# Building a Minibinder Against a PF13689 Domain Protein

The target is a PF13689 domain protein from the bacterium *Bacteriovorax* sp. Seq25_V. The binder is a minibinder of 71 residues, and both chains are numbered sequentially as shown.

Target sequence: MIRAQSISTLDVEAALIFRIAPFVDQNIYDDTKFCILGSPRYEIYDVLKSNVENKMLGSKKVSVSKVSNSTIKNSKCSILILPNKVAVDSLQKILSETQGLIIISLNNENHVLSHFVLKRVENKIKFDANIKKIKDDDVKISSKLLRLADRTY

Starting binder sequence: SEEEKLRNAARIMLELFVKRMREKAEKSGGKKRAKILKLIASLKKQYEKTDDASGFKDLLIELFQEALAAQ

In the starting model, helices 1 and 3 of the binder faced the target. The site combined a greasy surface, including the target's I7, V12 and L16, with the positively charged residues R19, K124 and K144. On the binder, M13, F64, A67 and L68 all touched the target's I7, while D58 formed a salt bridge with the target's R19.

Every structure here is a computer model, and the binding outcomes are likewise estimates computed from predicted interfaces, not laboratory measurements.

Each design below was made from the reference, meaning the best design up to that point, and was compared with it.

## 1. A9H

The first design changed A9, in helix 1 of the binder, to histidine. A9H was predicted to strengthen binding by a large margin, and it became the reference. A9 had made only marginal contact with the target's I2. In the new model the binder sat differently, and H9 lay against the target's F18, P22 and L57. The binder's L6 also reached P22 and F23, although the E62 salt bridge with the target's K124 was lost. A likely reason is that the larger aromatic ring covered more nonpolar surface than alanine's small methyl group could.

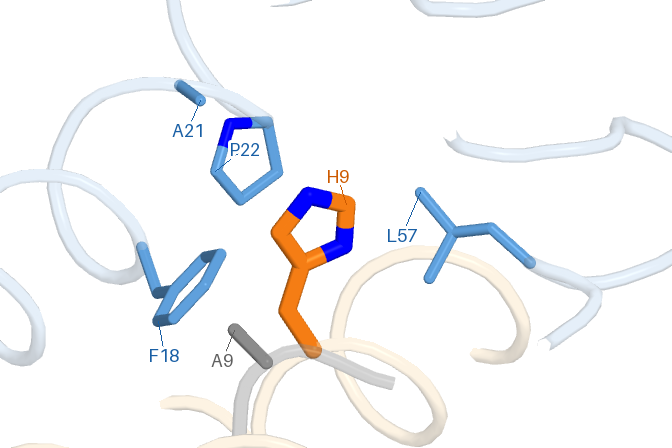
Close-up of A9H, with the old side chain in gray, the new one in orange and the target's F18, A21, P22 and L57 in blue; the old binder is laid onto the new pose. Here and below, any dashes link polar atoms that lie close in one sampled model; the text counts only contacts that most of the models share.

## 2. D58H

This swap replaced D58, in helix 3 of the binder, with histidine. D58H was predicted to weaken binding greatly, so the reference kept D58. In the reference, D58 formed a salt bridge with the target's R19. With H58, the modelling gave no trustworthy placement of the binder, so the new contacts cannot be read. The probable cause is the loss of a negative charge opposite a positive one.

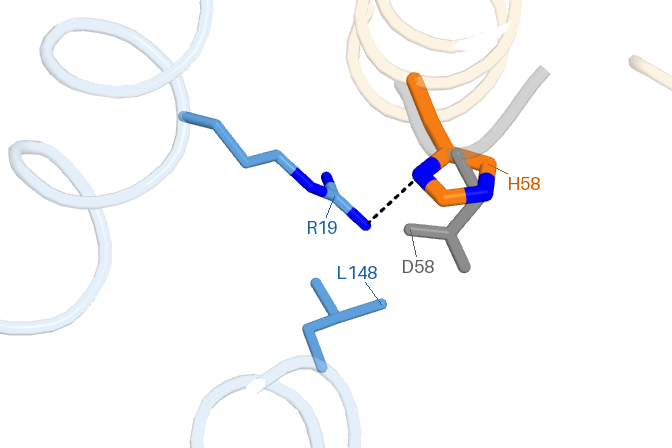
Close-up of D58H, with the target's R19 and L148 drawn.

## 3. I61E/F64L

Two swaps were made together in helix 3 of the binder: I61 to glutamate and F64 to leucine. The pair was predicted to weaken binding by a large margin, and neither swap was kept. I61 had lain against the target's A15, L16 and R19, and F64 against I7, D11 and A15. The variant's placement was too uncertain to interpret. Putting a charged glutamate where isoleucine met nonpolar surface may have been costly, but the design cannot separate that effect from the loss of the phenylalanine ring.

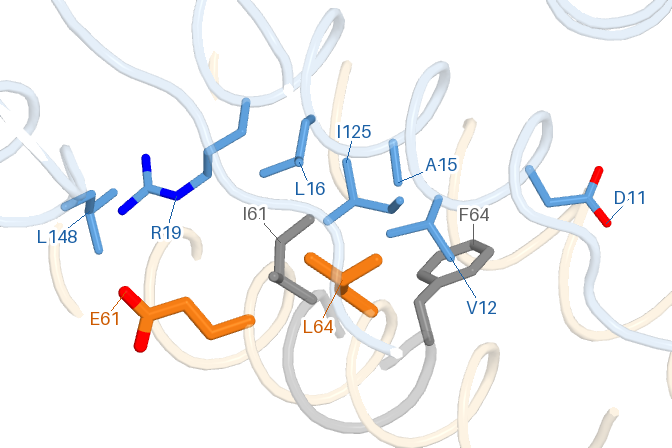
Close-up of F64L and I61E, with the target's D11, V12, A15, L16, R19, I125 and L148 drawn; the variant is laid onto the earlier design's pose.

## 4. R20T

Here R20, in helix 1 of the binder, became threonine. R20T was predicted to weaken binding, by a plain rather than a large margin, and R20 stayed. The arginine had rested against the target's I7 and D11 and paired its positive charge with D11. T20 still touched I7 but lost D11, and the binder's F17 and F64 no longer reached I7. Threonine is shorter and uncharged, so the missing salt bridge is a reasonable explanation.

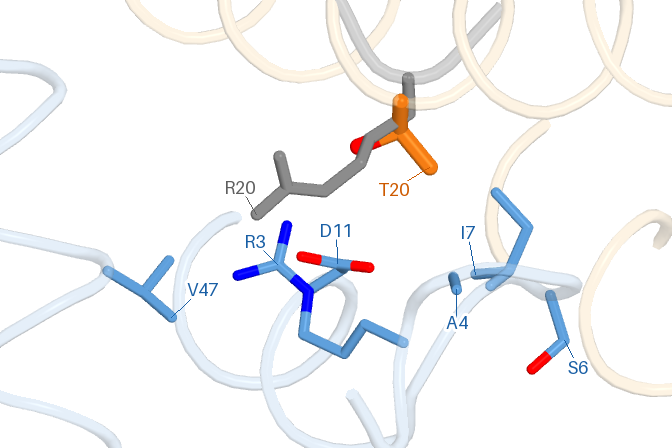
Close-up of R20T, with the target's R3, A4, S6, I7, D11 and V47 drawn.

## 5. L68E

This design changed L68, near the end of helix 3 in the binder, to glutamate. L68E was predicted to leave binding about unchanged, and the reference kept its leucine. L68 had lain against the target's I7, S8, T9 and V12. E68 held all four contacts and added a hydrogen bond to T9 and a salt bridge with R120. Perhaps these polar gains offset the cost of giving up a greasy side chain.

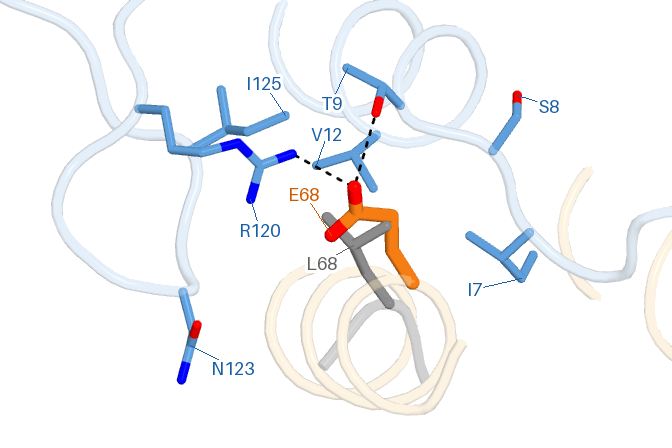
Close-up of L68E, with the target's I7, S8, T9, V12, R120, N123 and I125 drawn.

## 6. A67S

A67, in helix 3 of the binder, was replaced with serine. For so small a swap the predicted effect was severe: A67S was expected to weaken binding greatly, and it was dropped. A67 had sat against the target's I7, and the model with S67 had no dependable placement. Serine's hydroxyl is a poorer match for isoleucine than alanine's methyl group, though that alone hardly accounts for so large a loss.

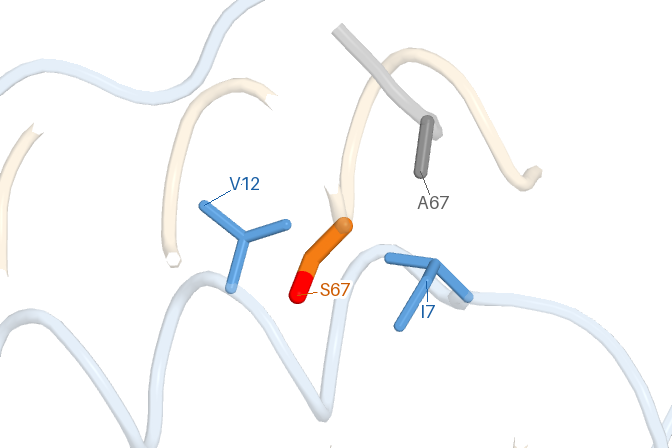
Close-up of A67S, with the target's I7 and V12 drawn; the variant is laid onto the earlier design's pose.

## 7. Q71Y

The binder's final residue, Q71, lies in a loop after helix 3, and here it became tyrosine. Q71Y was predicted to weaken binding by a large margin, so Q71 was retained. The glutamine had touched the target's S6, hydrogen-bonded to it, and made another hydrogen bond to the backbone of I7. Y71 made only slight contact with the target's A4. The likely reason is that tyrosine did not replace the lost hydrogen bonds.

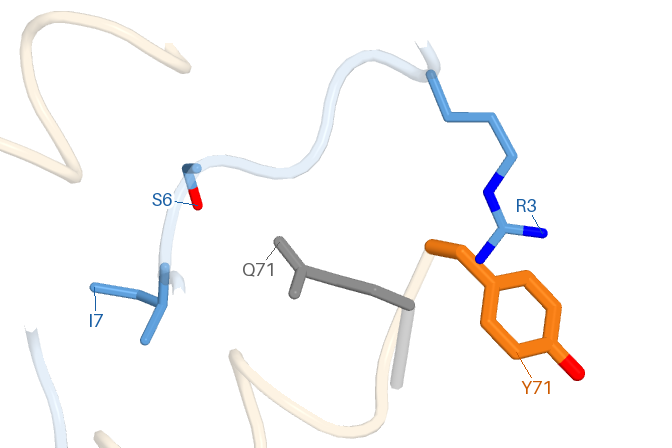
Close-up of Q71Y, with the target's R3, S6 and I7 drawn.

## 8. M13D

In helix 1 of the binder, M13 was changed to aspartate. M13D was predicted to weaken binding greatly and was not carried forward. M13 had lain against the target's A15 and F18, whereas D13 made only glancing contact with both. The binder's N8 gained a hydrogen bond to the backbone of L57, and E62 regained its salt bridge with K124, but these were evidently not enough. A short, charged side chain suits a nonpolar surface badly.

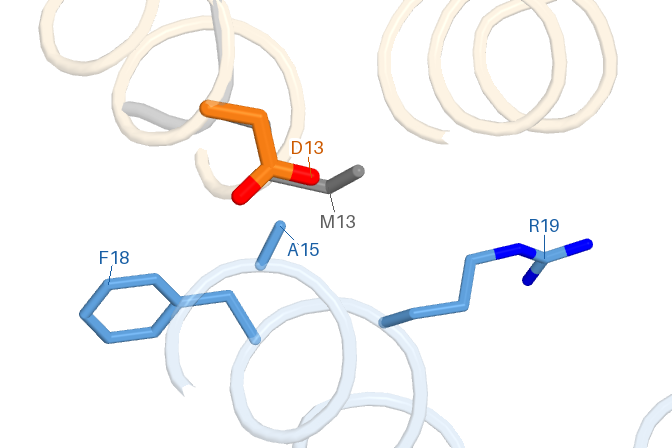
Close-up of M13D, with the target's A15, F18 and R19 drawn.

## 9. A69I

This swap put isoleucine in place of A69, in helix 3 of the binder. A69I was predicted to weaken binding by a large margin, and the alanine stayed. A69 had scarcely met the target's N123, while I69 lay against both N123 and K124. The whole binder shifted, however, and its L6 lost P22 and F23. The added bulk may have favored this different placement, in which a better local contact came at the expense of others.

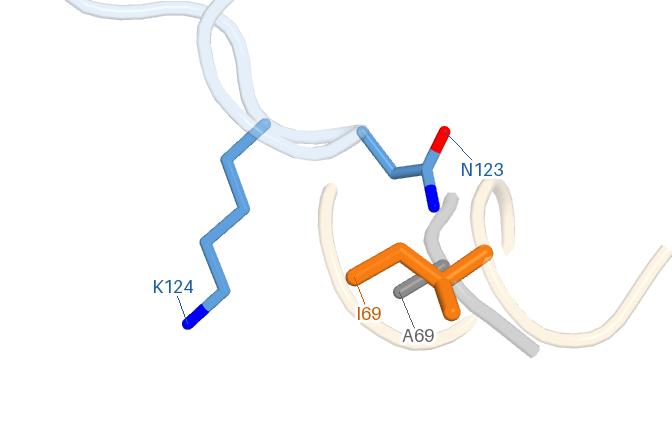
Close-up of A69I, with the target's N123 and K124 drawn.

## 10. N8H/R20N

Two helix 1 residues of the binder changed together: N8 to histidine and R20 to asparagine. The pair was predicted to weaken binding greatly, and the reference kept N8 and R20. N8 had touched the target's L57, and R20 had contacted I7 and D11, with a salt bridge to the latter. In the shifted model, neither new side chain held a lasting contact with the target. Asparagine cannot supply arginine's positive charge, which may have contributed, but the separate effect of N8H is unknown.

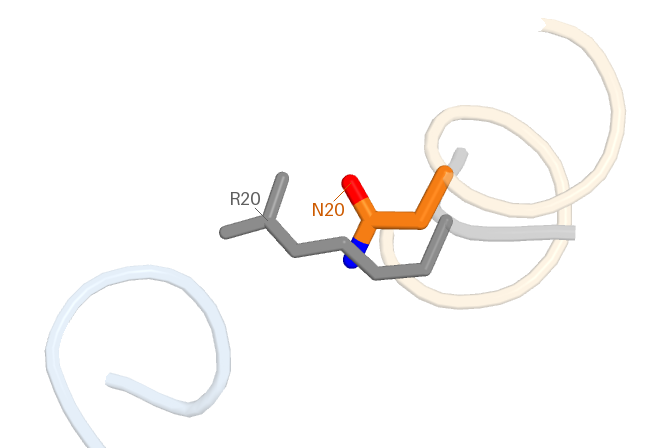
Close-up of R20N, with the old binder laid onto the new pose; no target residue is close enough to be drawn.

## 11. R20W/L68I

This design joined R20W, in helix 1 of the binder, with L68I, in helix 3. Together they were predicted to weaken binding by a large margin, and both were set aside. R20 had its salt bridge with the target's D11, and L68 its contacts with I7, S8, T9 and V12. No reliable arrangement emerged for the variant. Tryptophan is uncharged, so losing the pairing with D11 is a plausible factor, though L68I was not tested alone.

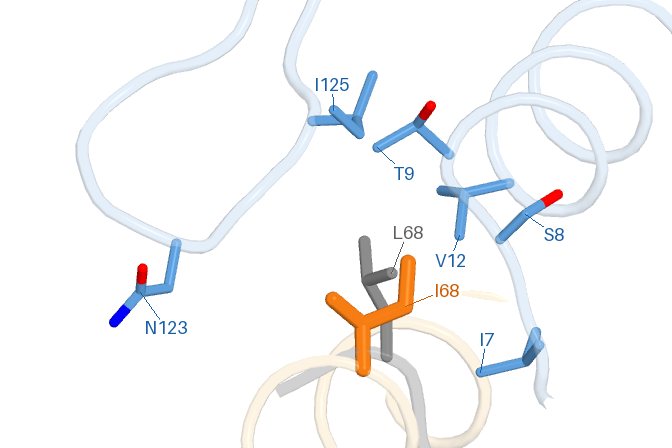
Close-up of L68I, with the target's I7, S8, T9, V12, N123 and I125 drawn.

## 12. A67L/Q71N

The next two swaps were A67 to leucine, in helix 3 of the binder, and Q71 to asparagine, in the loop after it. Predicted binding weakened greatly, and neither swap was adopted. L67 still lay against the target's I7, but N71 kept only faint contact with Q5 and I7, without the hydrogen bonds Q71 had made to S6 and the backbone of I7. Asparagine's shorter reach may explain part of the loss. The share due to L67 cannot be isolated.

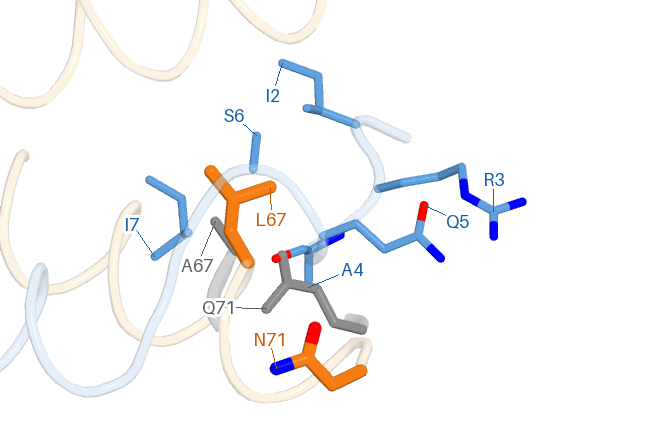
Close-up of Q71N and A67L, with the target's I2, R3, A4, Q5, S6 and I7 drawn.

## 13. R20H

R20, in helix 1 of the binder, was changed to histidine, this time alone. R20H was predicted to weaken binding by a large margin, leaving the reference as it was. H20 still touched the target's I7 and D11 and formed a hydrogen bond to D11, but the salt bridge was gone. The binder's M21 and L68 also lost contact with I7. Histidine is mostly uncharged at neutral pH, so a hydrogen bond was probably a weaker substitute for the charge pairing.

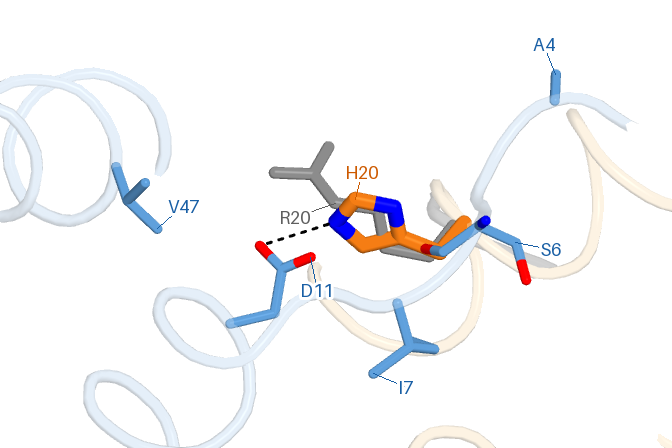
Close-up of R20H, with the target's A4, S6, I7, D11 and V47 drawn.

## 14. I12F/L68E

This design combined I12F, in helix 1 of the binder, with L68E, in helix 3. The pair was predicted to strengthen binding by a plain margin, and both swaps entered the reference. I12 had lain against the target's F18 and V52. F12 kept those and added K55, L57 and V62, along with a hydrogen bond from its own backbone to N51. E68 again bonded to T9 and paired with R120. Since L68E alone had made little predicted difference, the larger aromatic F12 probably mattered, but I12F was never tried by itself.

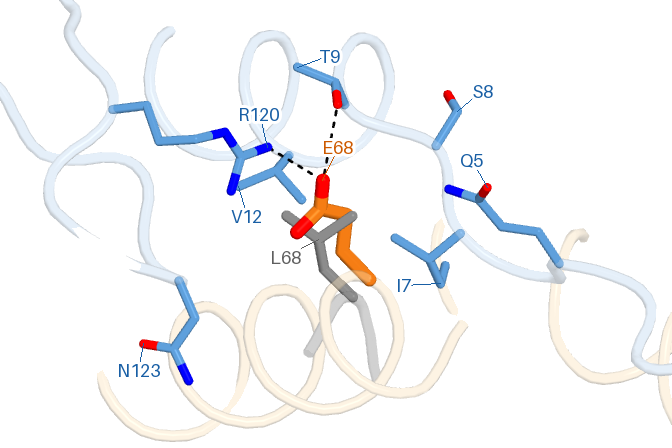
Close-up of L68E, with the target's Q5, I7, S8, T9, V12, R120 and N123 drawn.

## 15. E4R/F17H

Two more helix 1 residues of the binder were swapped: E4 to arginine and F17 to histidine. The pair was predicted to weaken binding greatly, so E4 and F17 remained. E4 had only brushed the target's G58, while F17 had lain against I7. The variant could not be positioned with confidence. Exchanging phenylalanine for the more polar histidine beside isoleucine is one possible cause, but the two swaps were not separated.

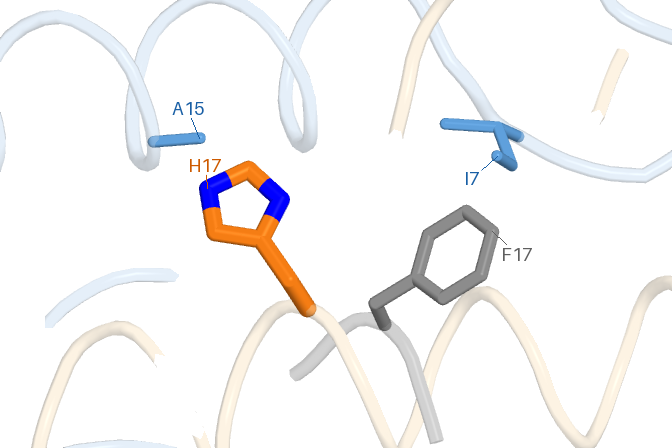
Close-up of F17H, with the target's I7 and A15 drawn.

## 16. F64M

F64, in helix 3 of the binder, became methionine. F64M was predicted to weaken binding, plainly but not drastically, and the phenylalanine stayed. M64 touched the same target residues as F64 had: I7, D11, V12 and A15. The binder's E62 even regained a salt bridge with K124, and Q65 regained contact with V12. These contacts do not explain the loss.

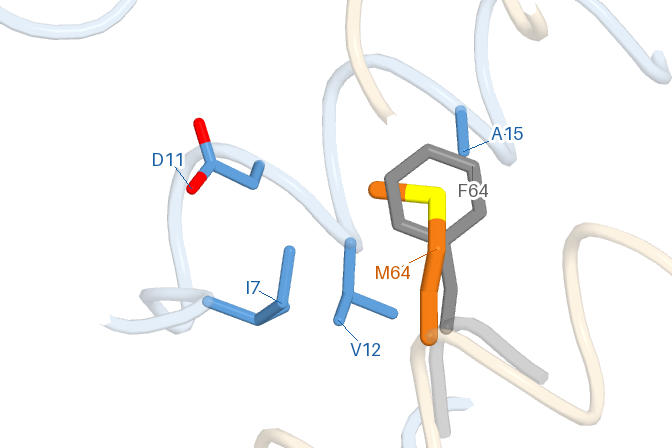
Close-up of F64M, with the target's I7, D11, V12 and A15 drawn.

## 17. D58W

D58, in helix 3 of the binder, was now replaced with tryptophan. D58W was predicted to weaken binding by a large margin, and D58 was kept. The aspartate's salt bridge with the target's R19 was again the contact at stake, and again the variant had no well-defined placement. Histidine and tryptophan differ in size, but neither carries a negative charge, which fits the poor prediction for both.

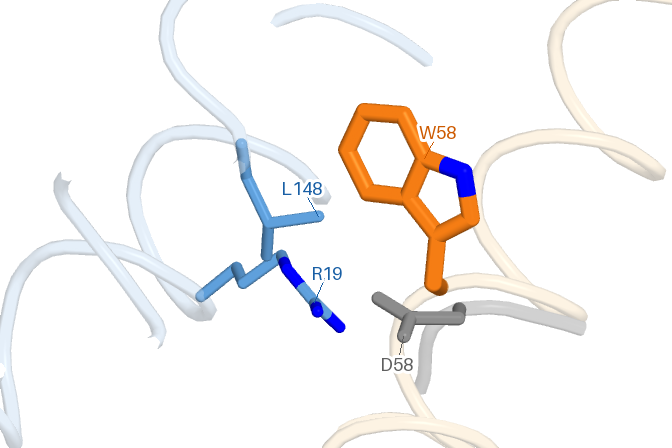
Close-up of D58W, with the target's R19 and L148 drawn.

## 18. E15D

This swap shortened an acidic residue in helix 1 of the binder, E15, to aspartate. E15D was predicted to make almost no difference to binding, and the reference kept E15. Both side chains formed a salt bridge with the target's K55. The preserved negative charge probably accounts for the similar result.

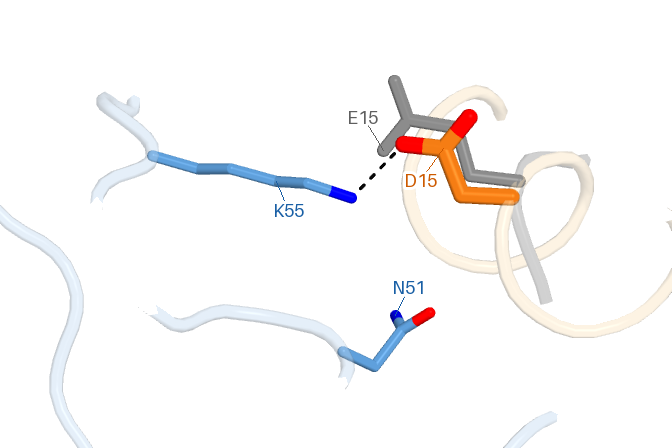
Close-up of E15D, with the target's N51 and K55 drawn.

## 19. H9S

The histidine introduced earlier at position 9, in helix 1 of the binder, was changed to serine. H9S was predicted to strengthen binding by a large margin, and it joined the reference. S9 kept contact with the target's F18 and P22 but gave up L57. Nearby, the binder's K5 now met L57, while N8 touched M56 and hydrogen-bonded to the backbone of G58. F12 lost L57 and V62. The smaller serine may have left room for K5 and N8 to come closer.

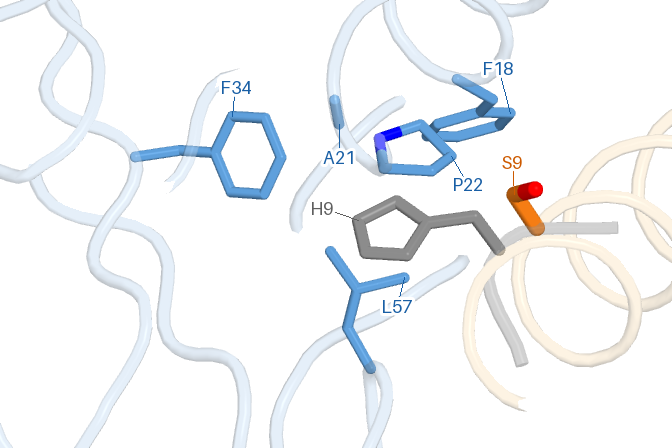
Close-up of H9S, with the target's F18, A21, P22, F34 and L57 drawn.

The best design overall was therefore the one carrying A9S, I12F and L68E relative to the start. It was predicted to bind far more strongly than the starting design, through a confidently modelled interface.

Final binder sequence: SEEEKLRNSARFMLELFVKRMREKAEKSGGKKRAKILKLIASLKKQYEKTDDASGFKDLLIELFQEAEAAQ

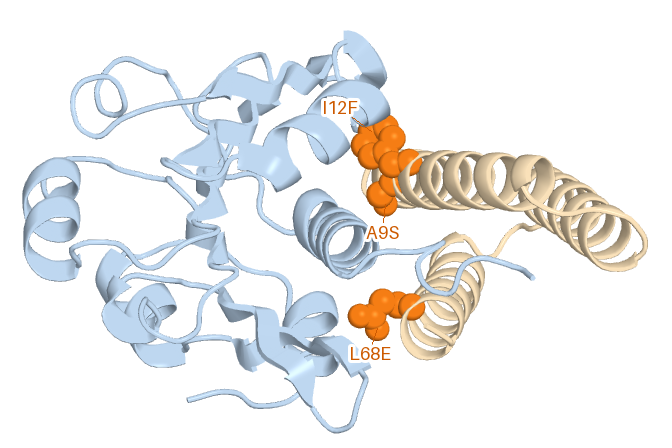
The whole final complex, with the target in pale blue, the binder in pale orange and the side chains that differ from the start shown as orange spheres.

## What this target wants from a binder

The predictions favor a greasy core edged with matched charges. In helix 1 of the binder, M13 should stay nonpolar against the target's A15 and F18, since aspartate fared badly there. Phenylalanine at position 12 looks promising beside F18, V52 and K55, though it was tested only alongside L68E. At position 9, serine was favored over histidine, and histidine over the original alanine. Alanine was not retried in the later setting, so its standing there is unknown.

Charge matters most clearly at two places. Position 58 wants a negative side chain facing the target's R19, and position 20 wants arginine facing D11; every uncharged replacement tried was predicted to do worse, although some came with a second swap. Position 15 accepts either acid opposite K55.

In helix 3, phenylalanine is favored at position 64, and position 67 is best left as alanine. Position 68 tolerates leucine or glutamate. At the end of the chain, Q71 is worth keeping for its hydrogen bonds to the backbone of S6 and I7. The main things to avoid are charge against the nonpolar surface, loss of a salt bridge partner, and added bulk at position 69, where isoleucine gained contacts of its own but was still predicted to weaken binding.